Minibinder variants against a PhnB-like domain-containing protein

The target was a PhnB-like domain-containing protein from Actinomycetes.

Target sequence: MTSTTQIHARIVPNLWFDTQALEAAEHYIDAFGGNGRIVSTTPAHPGAPSPQDVPMVVEFELDGQSFVGINGGPQFTFSEAVSLEVRVKNQEELDRIWTALVAGGEEQPCGWLKDKYGLSWQITPAAYHELMARGDAEANERLMTAVLATFGKFDVAALEAAYRSEDGR

Starting binder sequence: SKEAEIRAVREQLRRELEVLREEMLARLRELVGAGMPSQDVLQYLNDVYIALAMPHIRRSNRQIAEIRRR

Co-folded model of the target and the binder:
Amino acid sequence: MTSTTQIHARIVPNLWFDTQALEAAEHYIDAFGGNGRIVSTTPAHPGAPSPQDVPMVVEFELDGQSFVGINGGPQFTFSEAVSLEVRVKNQEELDRIWTALVAGGEEQPCGWLKDKYGLSWQITPAAYHELMARGDAEANERLMTAVLATFGKFDVAALEAAYRSEDGR
Amino acid sequence: SKEAEIRAVREQLRRELEVLREEMLARLRELVGAGMPSQDVLQYLNDVYIALAMPHIRRSNRQIAEIRRR
Repeated sequence: MTSTTQIHARIVPNLWFDTQALEAAEHYIDAFGGNGRIVSTTPAHPGAPSPQDVPMVVEFELDGQSFVGINGGPQFTFSEAVSLEVRVKNQEELDRIWTALVAGGEEQPCGWLKDKYGLSWQITPAAYHELMARGDAEANERLMTAVLATFGKFDVAALEAAYRSEDGR
Repeated sequence: SKEAEIRAVREQLRRELEVLREEMLARLRELVGAGMPSQDVLQYLNDVYIALAMPHIRRSNRQIAEIRRR
């Protein structure tokens, strides 16, 4: 096997937590069905803003994407200005990921949720993206109506039915 | 009662969100009518709706929490 010196992950989200970076990383890995891992941890030191019994930095992966969790103290909090979109293949996967991520957090409209650490997620079915991309303006207006009427997780069948029109058109 | 108060708060939120949804659909029709591709407008207006809805949702949640604490 040929070794390379190239950078494998060029953009790595860094998530700021008060003290919960490791707990959150483990929670996310579990939410993704174990499709992730803790890559490394950096211990806290006497000058760190976090308690000494939690790591200062946690490197982890979810579904092949690299992340860093920082236990930097309470001065920064998450907002909806940044969100992580998870594109799921069907209703079963949508329900599983949604249920895990929303636990202890908040449901929000249109497939958005805020997890228990305040991080924003969007859980979107492939059907939503496929239908939207077809570019049929009248069908997309019906799709948008169904999307805007959704509080919480999407119902794939409802989105597809709205797109096709209940009138058989 | 606390239950009646919470129900009133949720009903007010429902009405506020309905107004926002109607505004987004009107904006969709306007932008598509001006020639923008519907798939781009749909994604954009969904995000705008979330941004406009969230202050109402947060206020509603705060009000309910206060009622429950009493």

All structures and binding effects described here were computed, not measured.

The first mutant, Leu25→Val, shortened a residue in the binder's first helix that lay against target Met144, Thr145 and Leu148. Predicted binding was reduced, and the starting design remained the parent. No reliable bound arrangement emerged, possibly because valine was too short to reach this largely nonpolar patch.

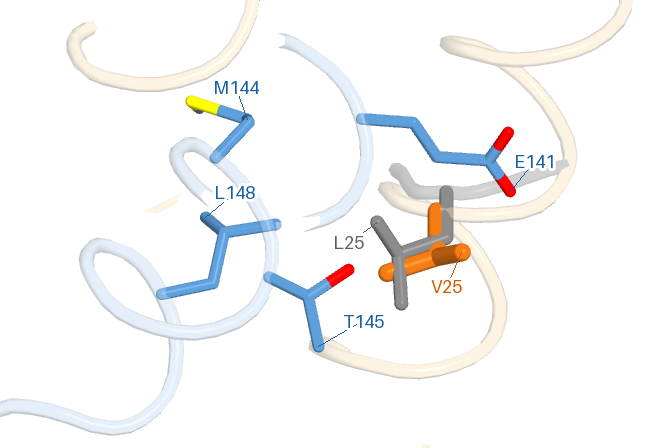
Leu25→Val is shown with the old side chain in gray, the new one in orange, and target Glu141, Met144, Thr145 and Leu148 in blue. These views use one predicted model apiece and draw its polar contacts as dashes; the description keeps to bonds found in a majority of the models.

In the binder's second helix, Ile57→Val trimmed a side chain that touched target Pro109. Predicted binding improved, and this mutant became the parent. Valine kept Pro109 and added target Phe151. Elsewhere, binder Leu17 met Phe151, binder Arg21 reached target Ala149, and binder Asn61 hydrogen-bonded to target Glu106. The smaller residue may have let both helices settle closer.

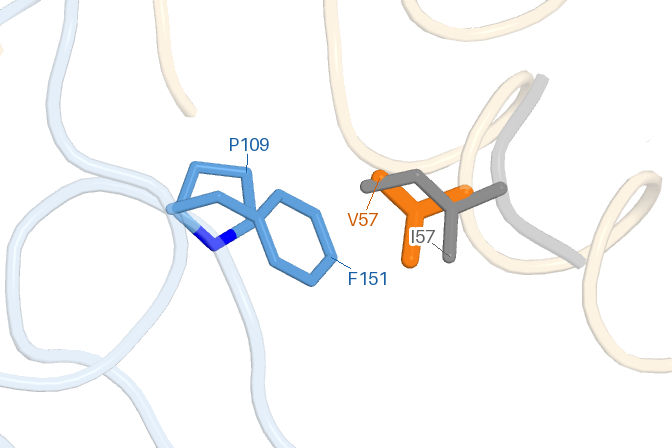
Ile57→Val is shown beside target Pro109 and Phe151.

Asn61→Tyr replaced the binder's hydrogen-bond partner for target Glu106. Predicted binding was essentially unchanged, so the parent was kept. Tyrosine rested on Glu106 and hydrogen-bonded to the backbone of target Glu107, while binder Leu13 and Leu42 gained contact with target Phe151 and Leu143, respectively. These gains may only have offset the lost bond.

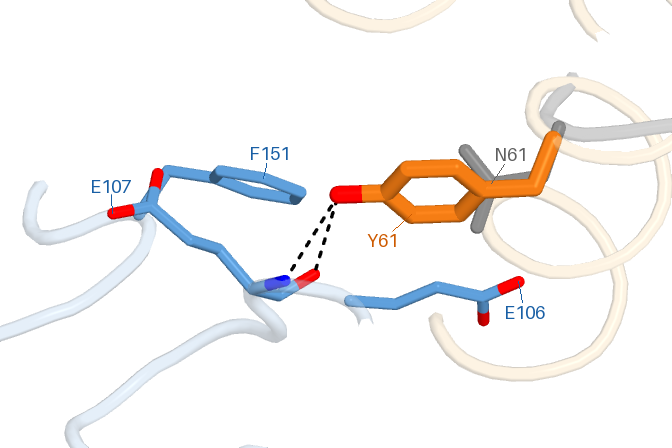
Asn61→Tyr is shown with target Glu106, Glu107 and Phe151.

Leu52→Ala changed a binder residue with no persistent target contact. Predicted binding was much weaker, and the mutation was dropped. The binder could not be placed with confidence. Direct contacts did not explain this, though the leucine may have supported the binder's own fold.

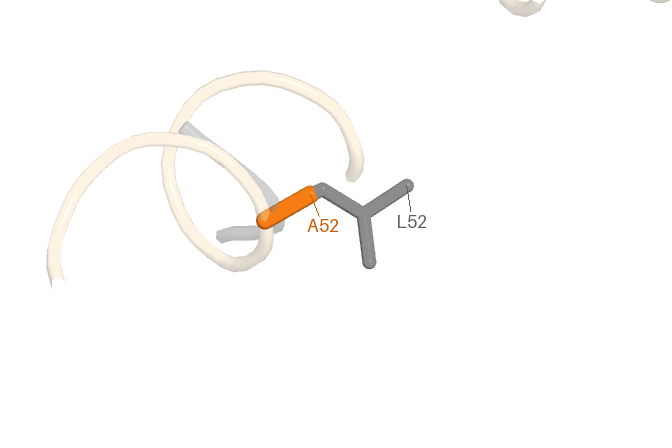
Leu52→Ala is shown with no target residue near enough to draw.

Tyr49→Arg exchanged a binder ring that sat against target Cys110 and Leu148. Predicted binding was greatly reduced, and the parent stood. The modelled complex was uncertain, but a flexible, charged side chain was probably a poor substitute for a ring on this nonpolar surface.

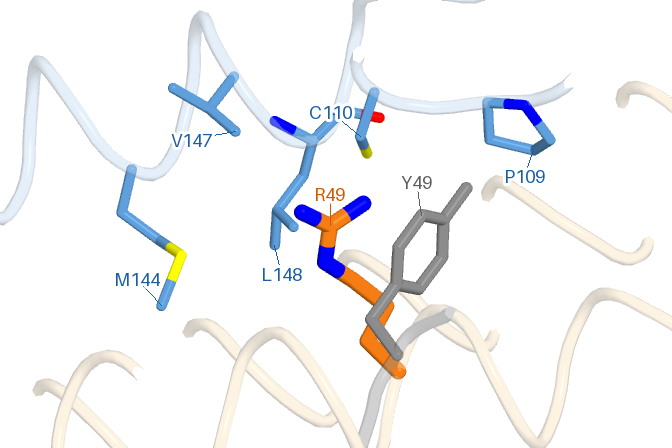
Tyr49→Arg is overlaid on the parent's pose, with target Pro109, Cys110, Met144, Val147 and Leu148.

Arg21→Gln altered a first-helix residue that touched target Leu148 and Ala149. Predicted binding was stronger, and Gln21 joined Val57 in the new parent. Glutamine gave up Ala149 but stayed against Leu148 and hydrogen-bonded to its backbone, which may have accounted for the gain in this setting.

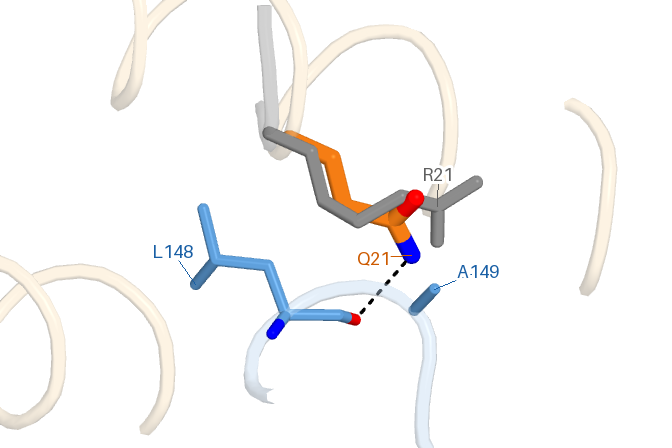
Arg21→Gln is shown beside target Leu148 and Ala149.

Leu25→Arg put a charge where the binder's leucine met target Met144, Thr145 and Leu148. The mutant had far weaker predicted binding and was set aside. Arginine retained only Thr145. Together with the valine result, this suggested that the position needed both reach and nonpolar character.

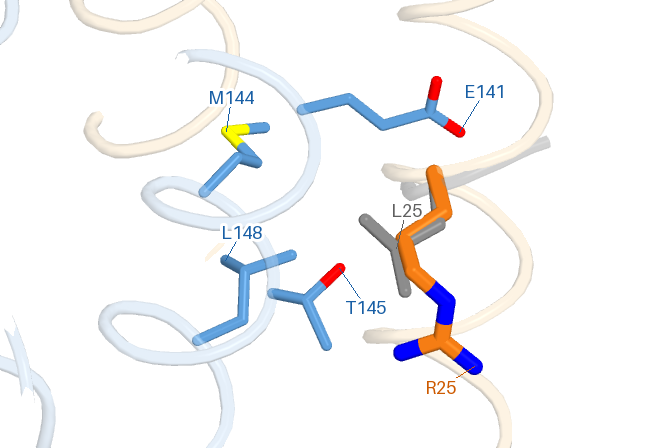
Leu25→Arg is shown with target Glu141, Met144, Thr145 and Leu148.

Ser38→Asn enlarged a second-helix residue that touched target Ala137 and hydrogen-bonded to target Asn140. Predicted binding was reduced, so serine stayed. Asparagine made no lasting target contact, and the rest of the helix shifted its partners. Binder Gln39, Asn46 and Met54 gained target Ala133, Tyr128 and Pro109, respectively, while binder Leu42, Leu45 and Ile50 lost target Tyr128, Met144 and Pro109. The larger amide probably could not fit where the short hydroxyl had bonded.

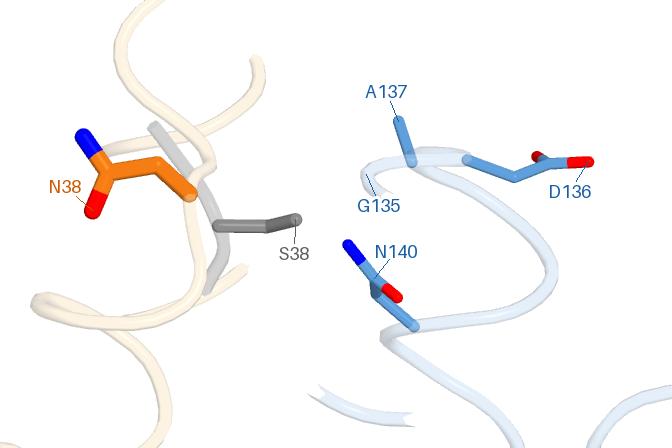
Ser38→Asn is shown with target Gly135, Asp136, Ala137 and Asn140.

Gln43→Tyr placed a ring at a binder position that only grazed target Tyr128 and Met132. This left predicted binding about the same, and the mutation was not adopted. Tyrosine lay against target His129 and Met132 and hydrogen-bonded to the histidine, but binder Leu45 lost target Met144. The gain at the edge may have been cancelled by that more central loss.

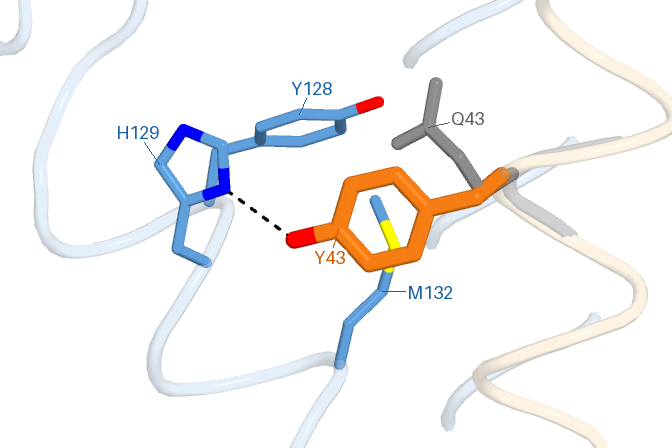
Gln43→Tyr is shown near target Tyr128, His129 and Met132.

Ala53→Tyr added bulk where the binder lightly brushed target Pro109. Predicted binding was sharply reduced, and alanine was retained. No dependable pose was found, perhaps because the ring had too little room between binder and target.

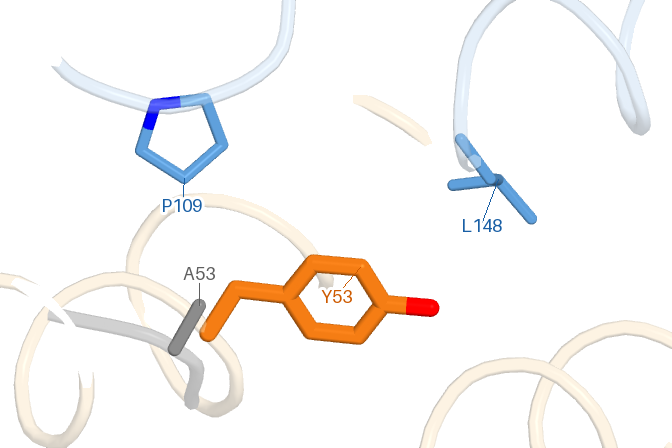
Ala53→Tyr is overlaid on the parent's pose, with target Pro109 and Leu148.

Val57→Met lengthened the binder side chain resting on target Pro109 and Phe151. Predicted binding was much weaker than for the parent, which was kept. The mutant's placement was uncertain. With valine ahead of both isoleucine and methionine, the site seemed to suit a compact side chain.

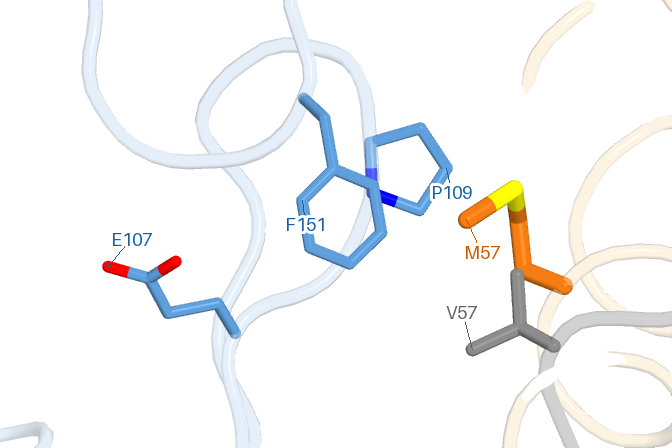
Val57→Met is shown with target Glu107, Pro109 and Phe151.

Leu28→Phe introduced a ring at a first-helix position touching target Glu141 and Met144. Predicted binding improved greatly, and the mutant became the parent, still carrying Gln21 and Val57. Phenylalanine kept those neighbors and reached target Asn140. Binder Met24 gained target Leu148 as binder Leu25 lost it, and binder Ser38 added a hydrogen bond to the backbone of target Gly135. The broad nonpolar ring probably covered this stretch of target helix more fully.

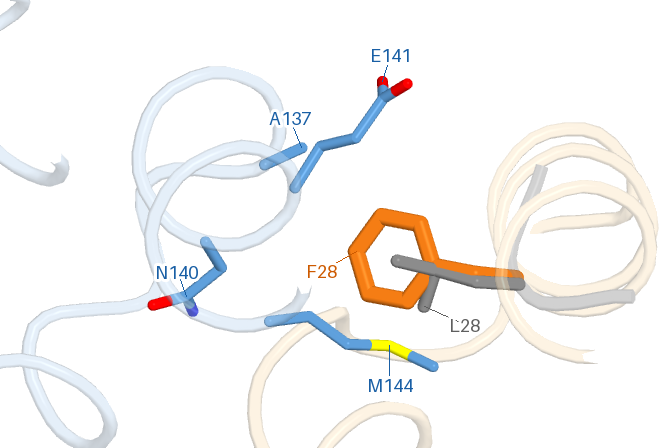
Leu28→Phe is shown with target Ala137, Asn140, Glu141 and Met144.

Arg29→Lys swapped the binder residue that leaned on target Glu141 and formed a salt bridge with it. With predicted binding effectively unchanged, arginine stayed. Lysine made the same contacts, suggesting that either positive side chain could serve.

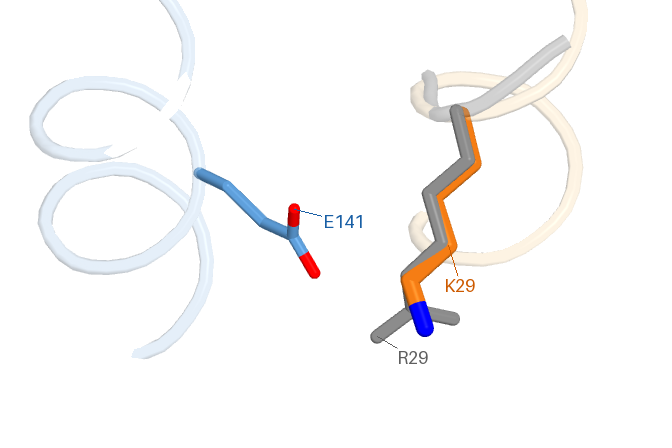
Arg29→Lys is shown beside target Glu141.

Ile50→Trp enlarged a binder residue nestled against target Pro109, Cys110 and Trp112. Predicted binding was about the same, and the parent was retained. Tryptophan kept Pro109 and Trp112, traded Cys110 for target Glu80, and hydrogen-bonded to the Pro109 backbone. Binder Asn46 gained target Leu148, while binder Met54 lost Glu80. The ring appeared to redistribute contacts without a net benefit.

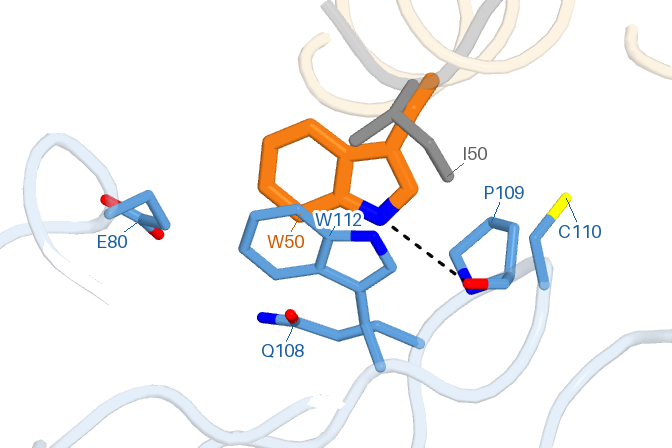
Ile50→Trp is shown with target Glu80, Gln108, Pro109, Cys110 and Trp112.

Arg58→His replaced the binder's salt-bridge partner for target Glu80. Predicted binding was essentially unchanged, and the mutation was not carried forward. Histidine hydrogen-bonded to Glu80 instead, so a polar contact may have been enough here.

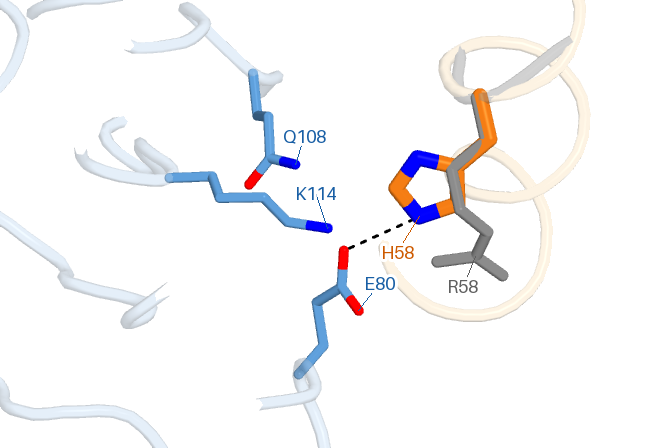
Arg58→His is shown with target Glu80, Gln108 and Lys114.

Gln21→Arg restored the binder's starting residue where glutamine touched target Leu148 and bonded to its backbone. The reversal left predicted binding about unchanged, and glutamine stayed. Arginine lay against target Leu148 and Ala149, and binder Asn46 also reached Leu148. Glutamine's earlier advantage thus seemed to depend on context, perhaps mattering less once the binder carried Phe28.

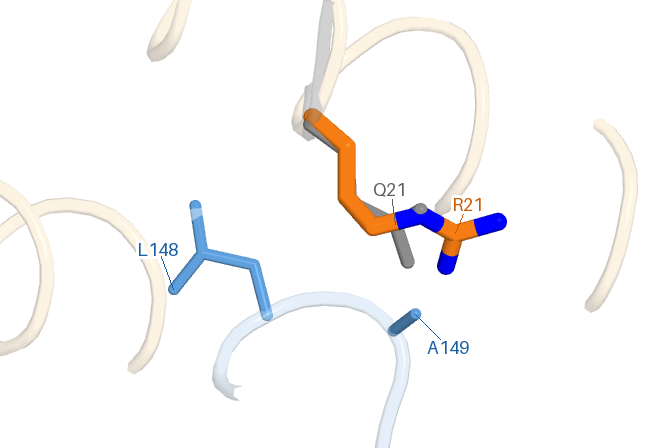
Gln21→Arg is shown beside target Leu148 and Ala149.

Phe28→His changed the binder ring that covered target Asn140, Glu141 and Met144. Predicted binding was far weaker, so phenylalanine was kept. Histidine held Glu141 and Met144 but not Asn140. Binder Ser38 lost its bond to the backbone of target Gly135, and binder Leu42 lost target Leu143. A smaller, more polar ring apparently could not do the same job, pointing to size and hydrophobicity as the useful properties.

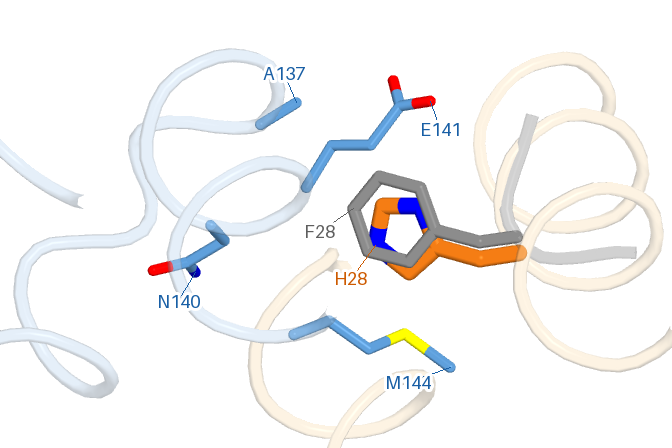
Phe28→His is shown with target Ala137, Asn140, Glu141 and Met144.

The best design overall was Arg21→Gln/Leu28→Phe/Ile57→Val. Its predicted binding was much stronger than that of the starting design, and its interface was modelled with confidence.

Final binder sequence: SKEAEIRAVREQLRRELEVLQEEMLARFRELVGAGMPSQDVLQYLNDVYIALAMPHVRRSNRQIAEIRRR

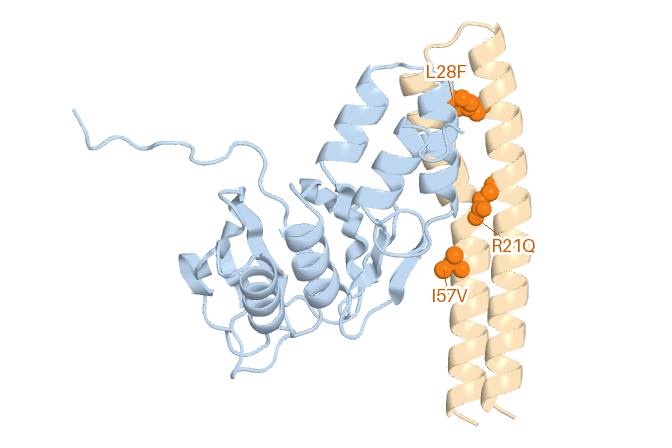
The final complex is shown with the target in pale blue, the binder in pale orange, and the side chains of Arg21→Gln/Leu28→Phe/Ile57→Val as orange spheres.

The predictions favored nonpolar coverage of the target helix bearing Asn140, Met144 and Leu148. On the binder, this meant a large hydrophobic ring at position 28, leucine at 25, and Tyr49 spanning target Leu148 and Cys110. Binder Met24, Leu42 and Leu45 also lined that helix but were never varied. Near target Pro109, the models preferred compact binder residues, alanine at 53 and valine at 57, whereas position 50 accepted isoleucine or tryptophan.

Among the binder's polar positions, the predictions favored a small serine at 38 beside target Gly135 and Asn140. They tolerated either positive residue at 29 opposite target Glu141, and arginine or histidine at 58 opposite target Glu80. Glutamine at 21 was at least as good as arginine, while tyrosine at 43 or 61 brought no clear gain. The changes they disfavored were shortening binder Leu25, placing arginine at 25 or 49, using a polar ring at 28, adding bulk at 38, 53 or 57, and cutting back Leu52, even though it had no lasting contact with the target.